The target is an acetyltransferase from Catenibacterium.

Target sequence: MNDTKSDMISGELYQPFSKELYNDRLYCKSLCHELNNLSPLKRDDINLILDKLLNEWNEAFIEQPFHCTYGYNISLGKNFYSKDNLFIDDSGIVSISDNVTIGYNVTILTSVTPTSSQDRAKGLESTLPVRIYEGVCIGSNTVIYPGVKINRESIIELGSVVKDDIPPFVIAGGNPCRVISAIDDKDLMRK

Starting minibinder sequence: LKERIDELEKQLVLLVLQGKQDSEEFKEIEKEYFRLLDEADDDPYAEGSVEEMEAFMRAYKAAN

This is the structural model for those sequences.
């Protein structure tokens, strides 16, 4: 049997309520609590918490409050910026490349509910990773589904539900999120 | 590898400009594009490729 963390990030069925994973989530919650109770002016203290919380980050600016499930499955590229109320369920791997910006109240999900009644009764889950490529802008109130890739320079309109991969250099929006046009068609977007 | 990724990006964007983002042709190219991105290292894109793509889109719009 592979260890529980290996099963979790590989997308195998795993038990989220193992002692190890449960304690990991409590630790993550304690770090998020500490982070979210700091003054936003205390950047050095915030950055120290991000070092403990995230797998990797470089010159990120994350507006408070911020929440995630584990923290250690999140990697952020250079110059990441997010507005208030970002939630990242990083039960699966969440990889975000350089120069990504995220609006208010965005939710990124990686957990998948098994269709088997027996597996659900046992509390089992699986995961699918999320990848957000460089230069992507994600509008406020967007939900990103497990397994989604959003390719570079694309802009997700506010209020979107992104259930499938998004090609590069497009404007996409809606529920489900669909390509509206190439980015050349619009100079400014509400975010 | 960067040149191939760039070429596939241009093909995908061209299909979007033609309103063909739901076509089978788009899906096939997209599958290969993601496969190449997964194989690439941390820097899969050529220098200046964003500016080149923007110029490509402007030229298409001017011609159509």

All structures here were computer models, and the effects on binding were predicted by evaluating those models, not measured.

The first candidate, M53I, performed about the same in silico as the starting design. Met53, in helix 3 of the binder, rested against the target's Phe169, and isoleucine kept that contact. Elsewhere, binder Met57 picked up a contact with target Ala182, while binder Glu54 came close to the like-charged target Glu153. Either a flexible or a branched hydrophobic side chain seemed able to cover the aromatic ring. With no advantage from the substitution, the starting design remained the parent, meaning the best design so far and the one on which the next candidate was built.

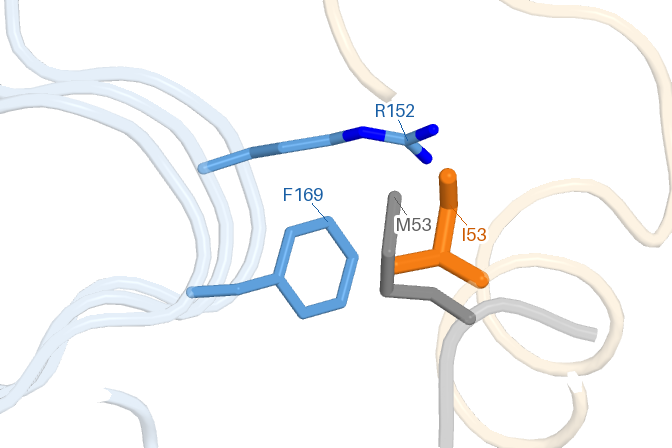
M53I is shown with target Arg152 and Phe169, with the old side chain in gray, the new one in orange and the target's residues in blue. Each close-up shows one of several predicted models, with close polar atoms joined by dashes; the text counts only contacts that most of the models share.

F34Y, in helix 2, gave a large predicted loss. The parent's Phe34 lay against Lys149, Asn151 and Asp165 of the target, whereas the tyrosine variant could not be placed on the target with confidence. Those polar neighbors might look like good company for a hydroxyl, but a hydroxyl needs both room and a well-aligned partner to repay the loss of its water. It may have found neither here, and Phe34 stayed.

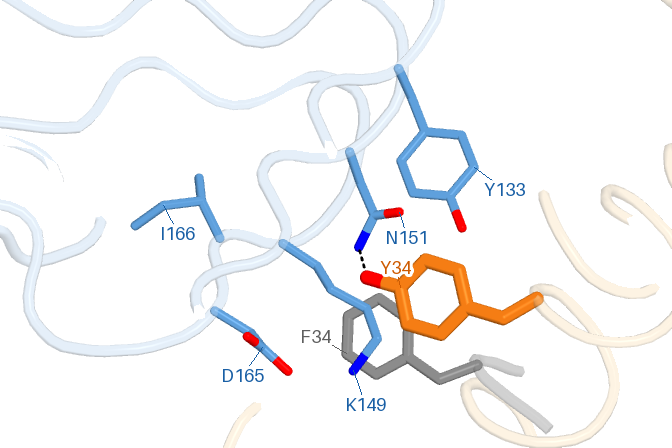
F34Y is shown among target Tyr133, Lys149, Asn151, Asp165 and Ile166.

The charge reversal D38K underperformed the parent in silico by a wide margin. Asp38, also in binder helix 2, had formed a salt bridge with the target's Arg131, and with lysine there was no reliable model of the complex. The likely explanation was that an attraction had been exchanged for a repulsion between positive side chains.

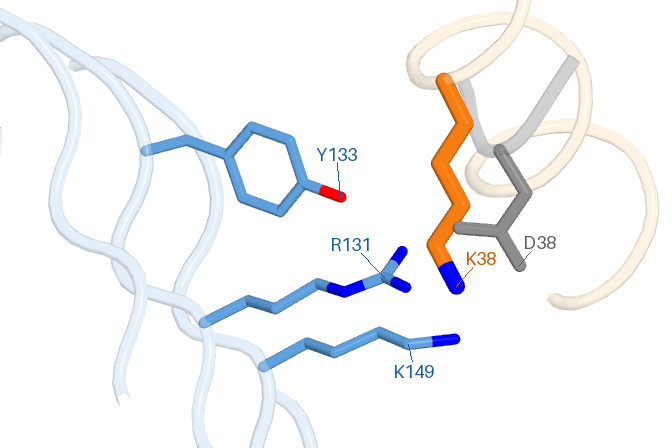
The D38K variant is laid onto the parent's pose, beside target Arg131, Tyr133 and Lys149.

With M57R, in helix 3, the result was a large predicted loss. Binder Met57 had touched the target's Asp184, so on paper an arginine could have made a salt bridge, yet the candidate had no convincing bound arrangement. Perhaps the bulky charged group did not fit where the methionine sat. A nearby opposite charge is of little use unless the side chain can reach it in a suitable geometry.

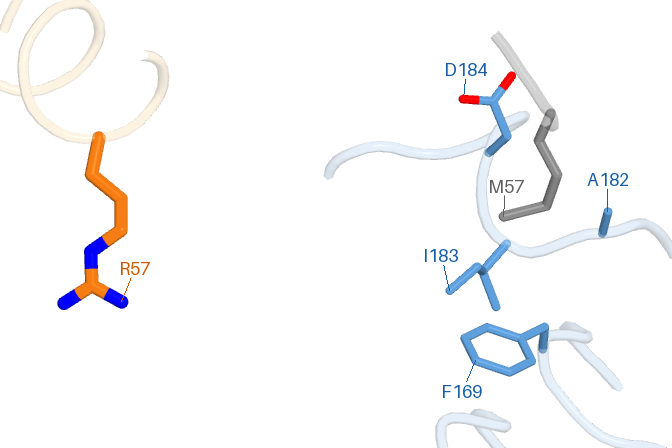
The M57R variant is overlaid on the parent's pose, with target Phe169, Ala182, Ile183 and Asp184.

E9L fell far short of the parent in silico. Glu9, in binder helix 1, did two jobs: it paired with the charge of target Arg152 and nestled against target Pro168 and Phe169. With leucine, the binder's position became uncertain. Leucine could in principle supply nonpolar contact but cannot form a salt bridge, which suggested that the carboxylate mattered.

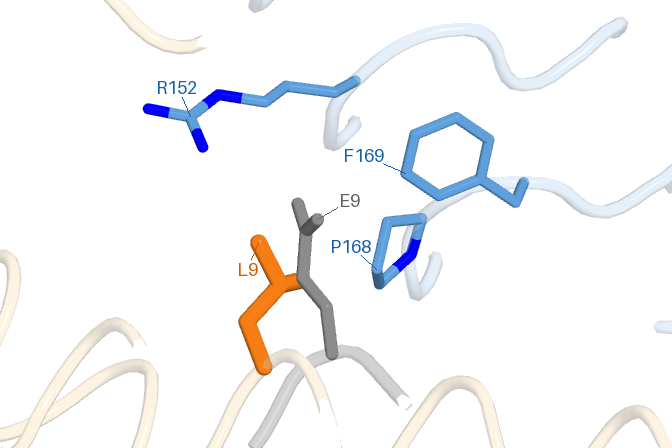
E9L is shown next to target Arg152, Pro168 and Phe169.

D6F, about a turn earlier on the same helix, outperformed the parent in silico. Binder Asp6 had made no consistent contact with the target, and the new phenylalanine only grazed target Arg152. So light a touch does not really explain the gain. Aspartate is a poor helix former, so replacing it may have helped the binder's own structure, but that is conjecture. Phe6 was carried forward in the new parent.

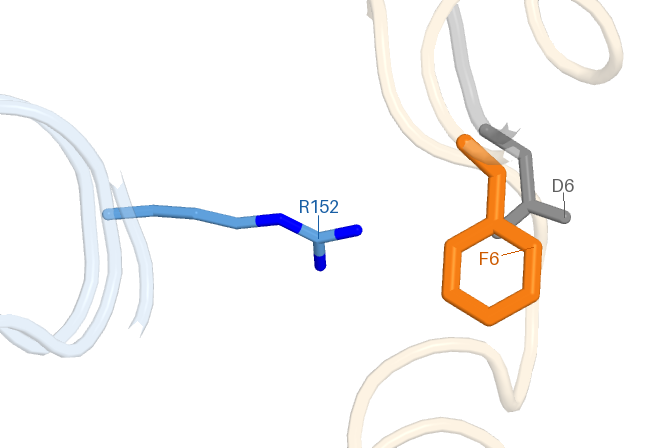
D6F is shown beside target Arg152.

On that background, V13S produced a large predicted loss. Val13 of binder helix 1 had pressed against the target's Phe169, and the serine variant yielded no trustworthy placement. Serine is smaller and polar, so it probably took away hydrophobic cover from a ring that the binder approached with both helix 1 and helix 3.

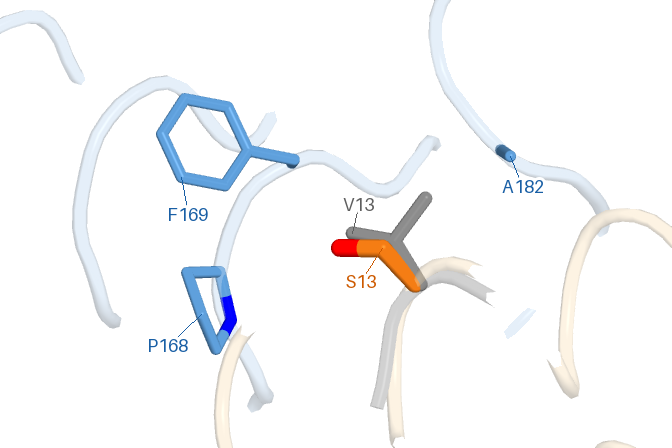
V13S is shown with target Pro168, Phe169 and Ala182.

E9W underperformed heavily in silico. In this parent, Glu9 still formed its salt bridge to target Arg152 and touched target Pro168, while the tryptophan candidate could not be modelled on the target with any certainty. An indole can stack on arginine or proline, but there was no sign of that here. As leucine and tryptophan differ greatly in size and shape, the missing negative charge was the simplest explanation for both outcomes.

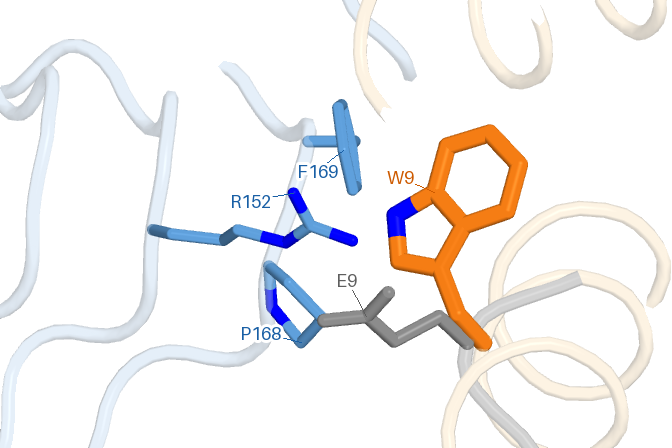
The E9W variant is laid onto the parent's pose, near target Arg152, Pro168 and Phe169.

The helix 3 substitution E54M brought a predicted gain. Binder Glu54 had no lasting partner on the target, whereas methionine reached target Phe169, Ile183 and Leu188. The binder's Tyr45 also gained a contact with target Tyr133. A long, flexible, nonpolar side chain plausibly suited this hydrophobic patch better than a carboxylate, which prefers to remain in water. The parent now carried D6F+E54M.

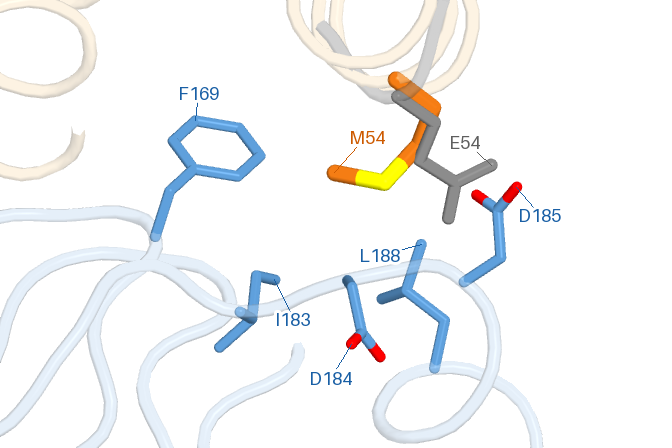
E54M is shown among target Phe169, Ile183, Asp184, Asp185 and Leu188.

A large predicted loss followed from S49Q. Ser49, in binder helix 3, had been hydrogen-bonded to the target's Arg152, and glutamine left the binding mode unresolved. Glutamine can also accept a hydrogen bond, but it holds its polar group much farther from the backbone. The spacing at this site may have suited only a short side chain, and serine was retained.

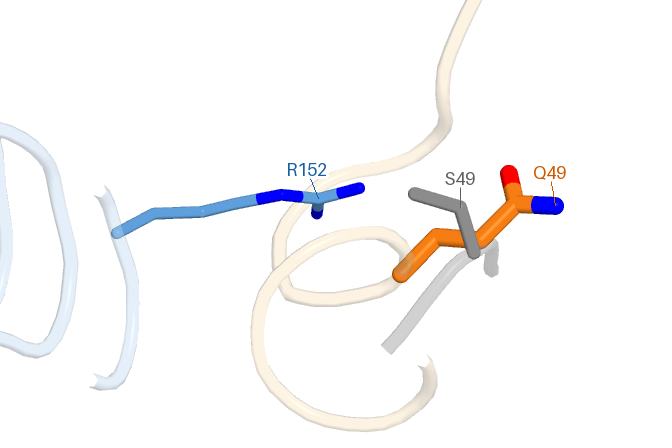
The S49Q variant is superimposed on the parent's pose, with target Arg152.

K61R, farther along helix 3, outperformed the parent in silico. Binder Lys61 had not engaged the target in any steady way, but arginine hydrogen-bonded to the backbone of target Ala182 and Ile183 and lay against target Asp184. Binder Met54 traded its contact with target Phe169 for one with Asp184, and binder Tyr45 lost touch with target Tyr133. Since the charge was unchanged, the gain probably came from the flat guanidinium group, which can donate hydrogen bonds to neighboring backbone carbonyls at once. D6F+E54M+K61R became the parent.

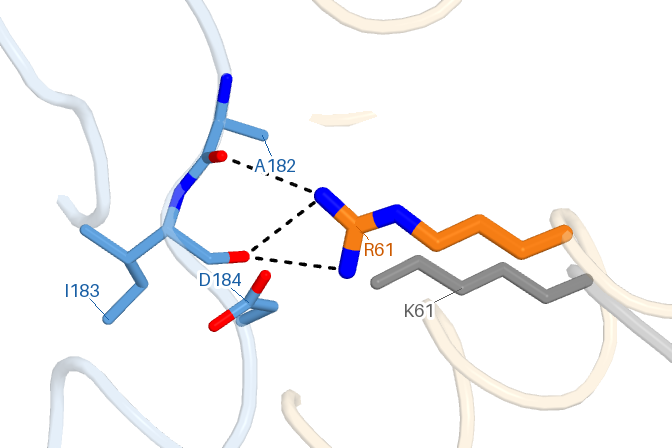
K61R is shown alongside target Ala182, Ile183 and Asp184.

At the same position, R61M led to a large predicted loss. The binder's methionine made no persistent target contact, so the backbone hydrogen bonds to target Ala182 and Ile183 were gone, as was the contact with Asp184. Binder Met54 also ceased to touch that aspartate. A long side chain without a hydrogen-bond donor was apparently not enough.

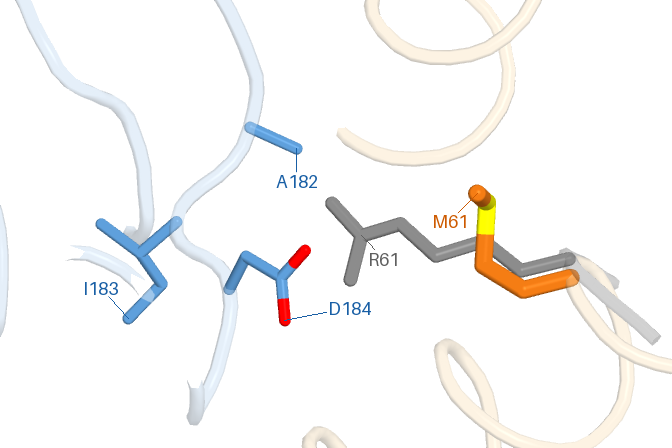
R61M is shown with target Ala182, Ile183 and Asp184.

L37I, in helix 2, was roughly level with the parent in silico. Binder Leu37 leaned on the target's Tyr133, and isoleucine did likewise. The contact seemed indifferent to where the hydrophobic side chain branched, much as at binder position 53. The parent kept its leucine.

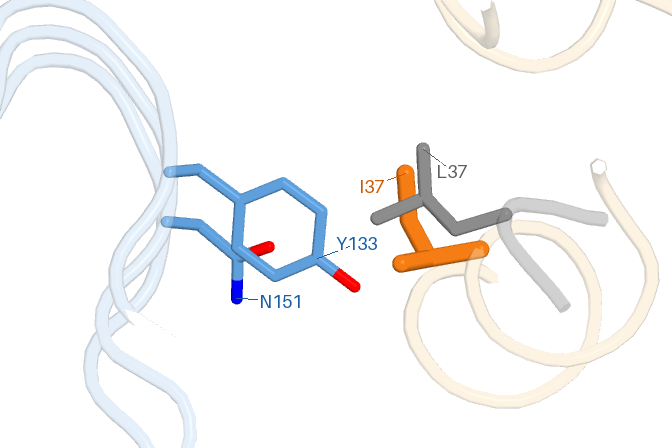
L37I is shown next to target Tyr133 and Asn151.

E30A left the prediction essentially unchanged. Glu30, in binder helix 2, only brushed the target's Asp165 and Pro167, and alanine had no regular contact at all. Trimming the side chain at no clear cost suggested that it contributed little to the interface. The substitution was not carried forward.

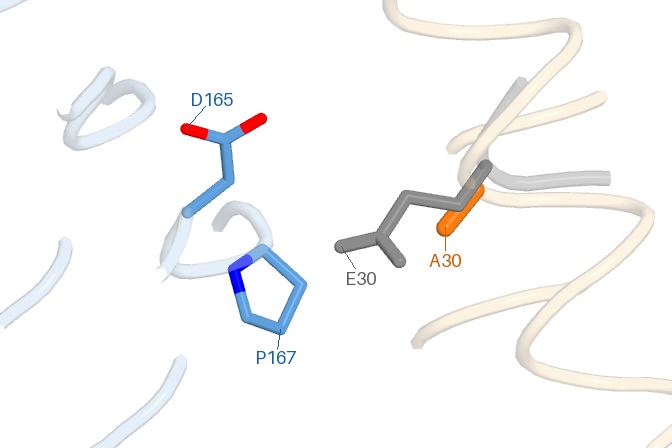
E30A is shown near target Asp165 and Pro167.

The R61N candidate greatly underperformed the parent in silico. Unlike arginine, the binder's asparagine found no stable contact with the target stretch from Ala182 to Asp184. Binder Met54 regained target Phe169 but lost Asp184 and Leu188. Asparagine can donate hydrogen bonds, but it was probably too short to deliver them to the target's backbone.

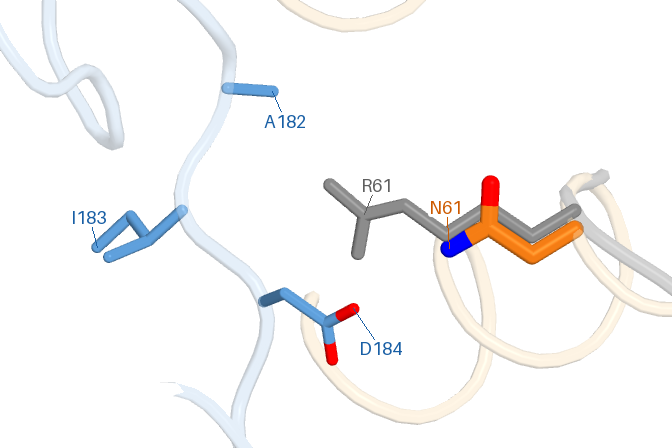
R61N is shown beside target Ala182, Ile183 and Asp184.

R61Y gave a predicted loss, though a smaller one than methionine or asparagine had. Tyrosine preserved the hydrogen bond to the backbone of target Ile183 and the contact with target Asp184, but not the bond to Ala182. Meanwhile binder Met54 lost target Ile183, Asp184 and Leu188 and returned to Phe169, and binder Tyr45 again touched target Tyr133. A long side chain with a donor at its tip appeared to do part of arginine's job, although the shift at Met54 may also have affected the outcome.

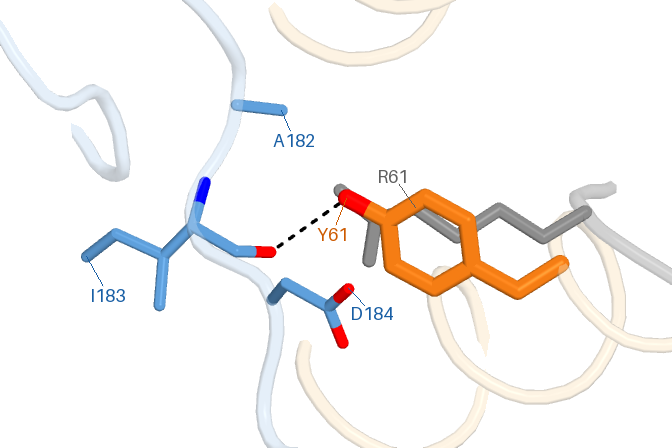
R61Y is shown alongside target Ala182, Ile183 and Asp184.

For R61L, the predicted loss was large. Leucine kept none of the arginine's contacts with target Ala182, Ile183 and Asp184, and binder Met54 gave up target Asp184 and Leu188 while gaining Phe169. Leucine is comfortable in a helix, so the more likely problem was its inability to bond to the target's backbone. Positive charge near the target's aspartates may have counted too, since lysine had also lacked steady contacts yet trailed arginine by less.

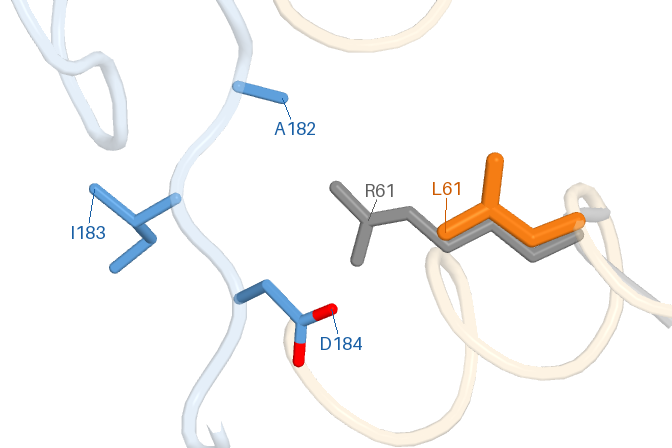
R61L is shown with target Ala182, Ile183 and Asp184.

Y45N underperformed the parent sharply in silico. Tyr45, in the binder loop between helices 2 and 3, had lain against the target's Glu134 and Arg152, whereas asparagine held no consistent contact. The broad ring probably provided reach and a flat surface for those long side chains, which a small amide could not match. Tyr45 was kept.

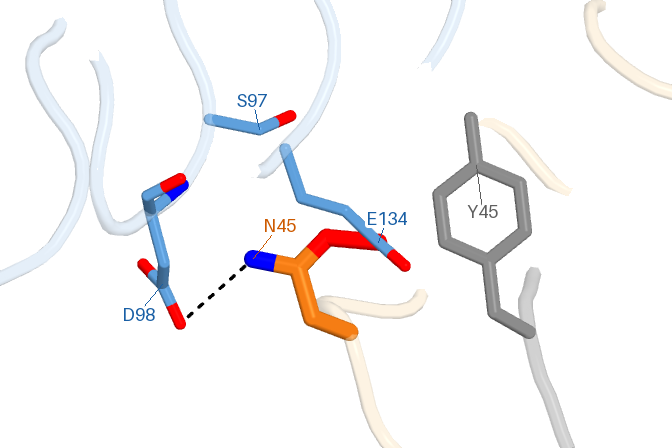
Y45N is shown with the parent binder laid onto the new pose, along with target Ser97, Asp98 and Glu134.

The best design overall was D6F+E54M+K61R, which far outperformed the starting design in silico and had a confidently predicted interface.

Its sequence: LKERIFELEKQLVLLVLQGKQDSEEFKEIEKEYFRLLDEADDDPYAEGSVEEMMAFMRAYRAAN

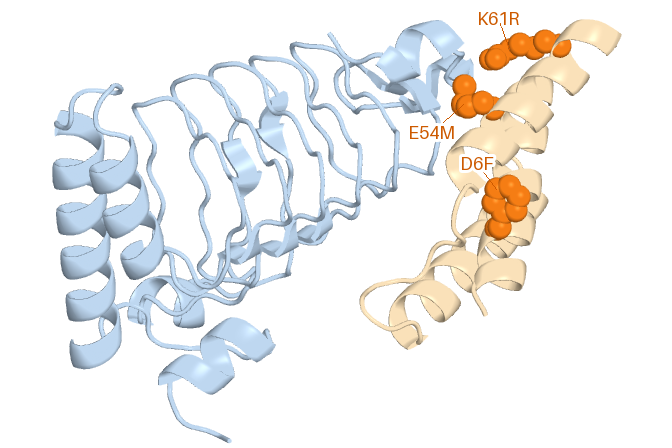
The whole final complex is shown with the target in pale blue, the binder in pale orange and the side chains that differ from the start as orange spheres.

Taken together, the predictions favored a binder that covered the target's nonpolar surface around Pro168, Phe169, Ala182 and Ile183 and surrounded it with well-placed polar contacts. For the nonpolar part, they preferred valine to serine at binder position 13, against target Phe169, and methionine to glutamate at position 54, reaching target Ile183 and Leu188. Binder positions 37 and 53 accepted isoleucine with little effect, and the side chain at 30 seemed dispensable. Phenylalanine was favored at binder position 6, for reasons the contacts left unclear. The binder's Leu12, Val16, Leu17, Gln21, Phe26, Tyr33 and Val50 also lined the final interface, and its Arg58 formed a salt bridge with target Asp185, but none of these was varied.

For the polar part, the predictions favored acidic side chains at binder positions 9 and 38, the former facing target Arg152 and the latter target Arg131 and Lys149. They also favored a small hydrogen-bonding serine at binder position 49, tyrosine at 45, phenylalanine at 34, and an arginine at 61 that reached the backbone of target Ala182 and Ile183. The binder changes they argued against were removing or reversing those acidic charges, lengthening Ser49, shrinking Tyr45, adding a hydroxyl to Phe34, putting arginine in place of Met57, and replacing Arg61, above all with a short or nonpolar side chain.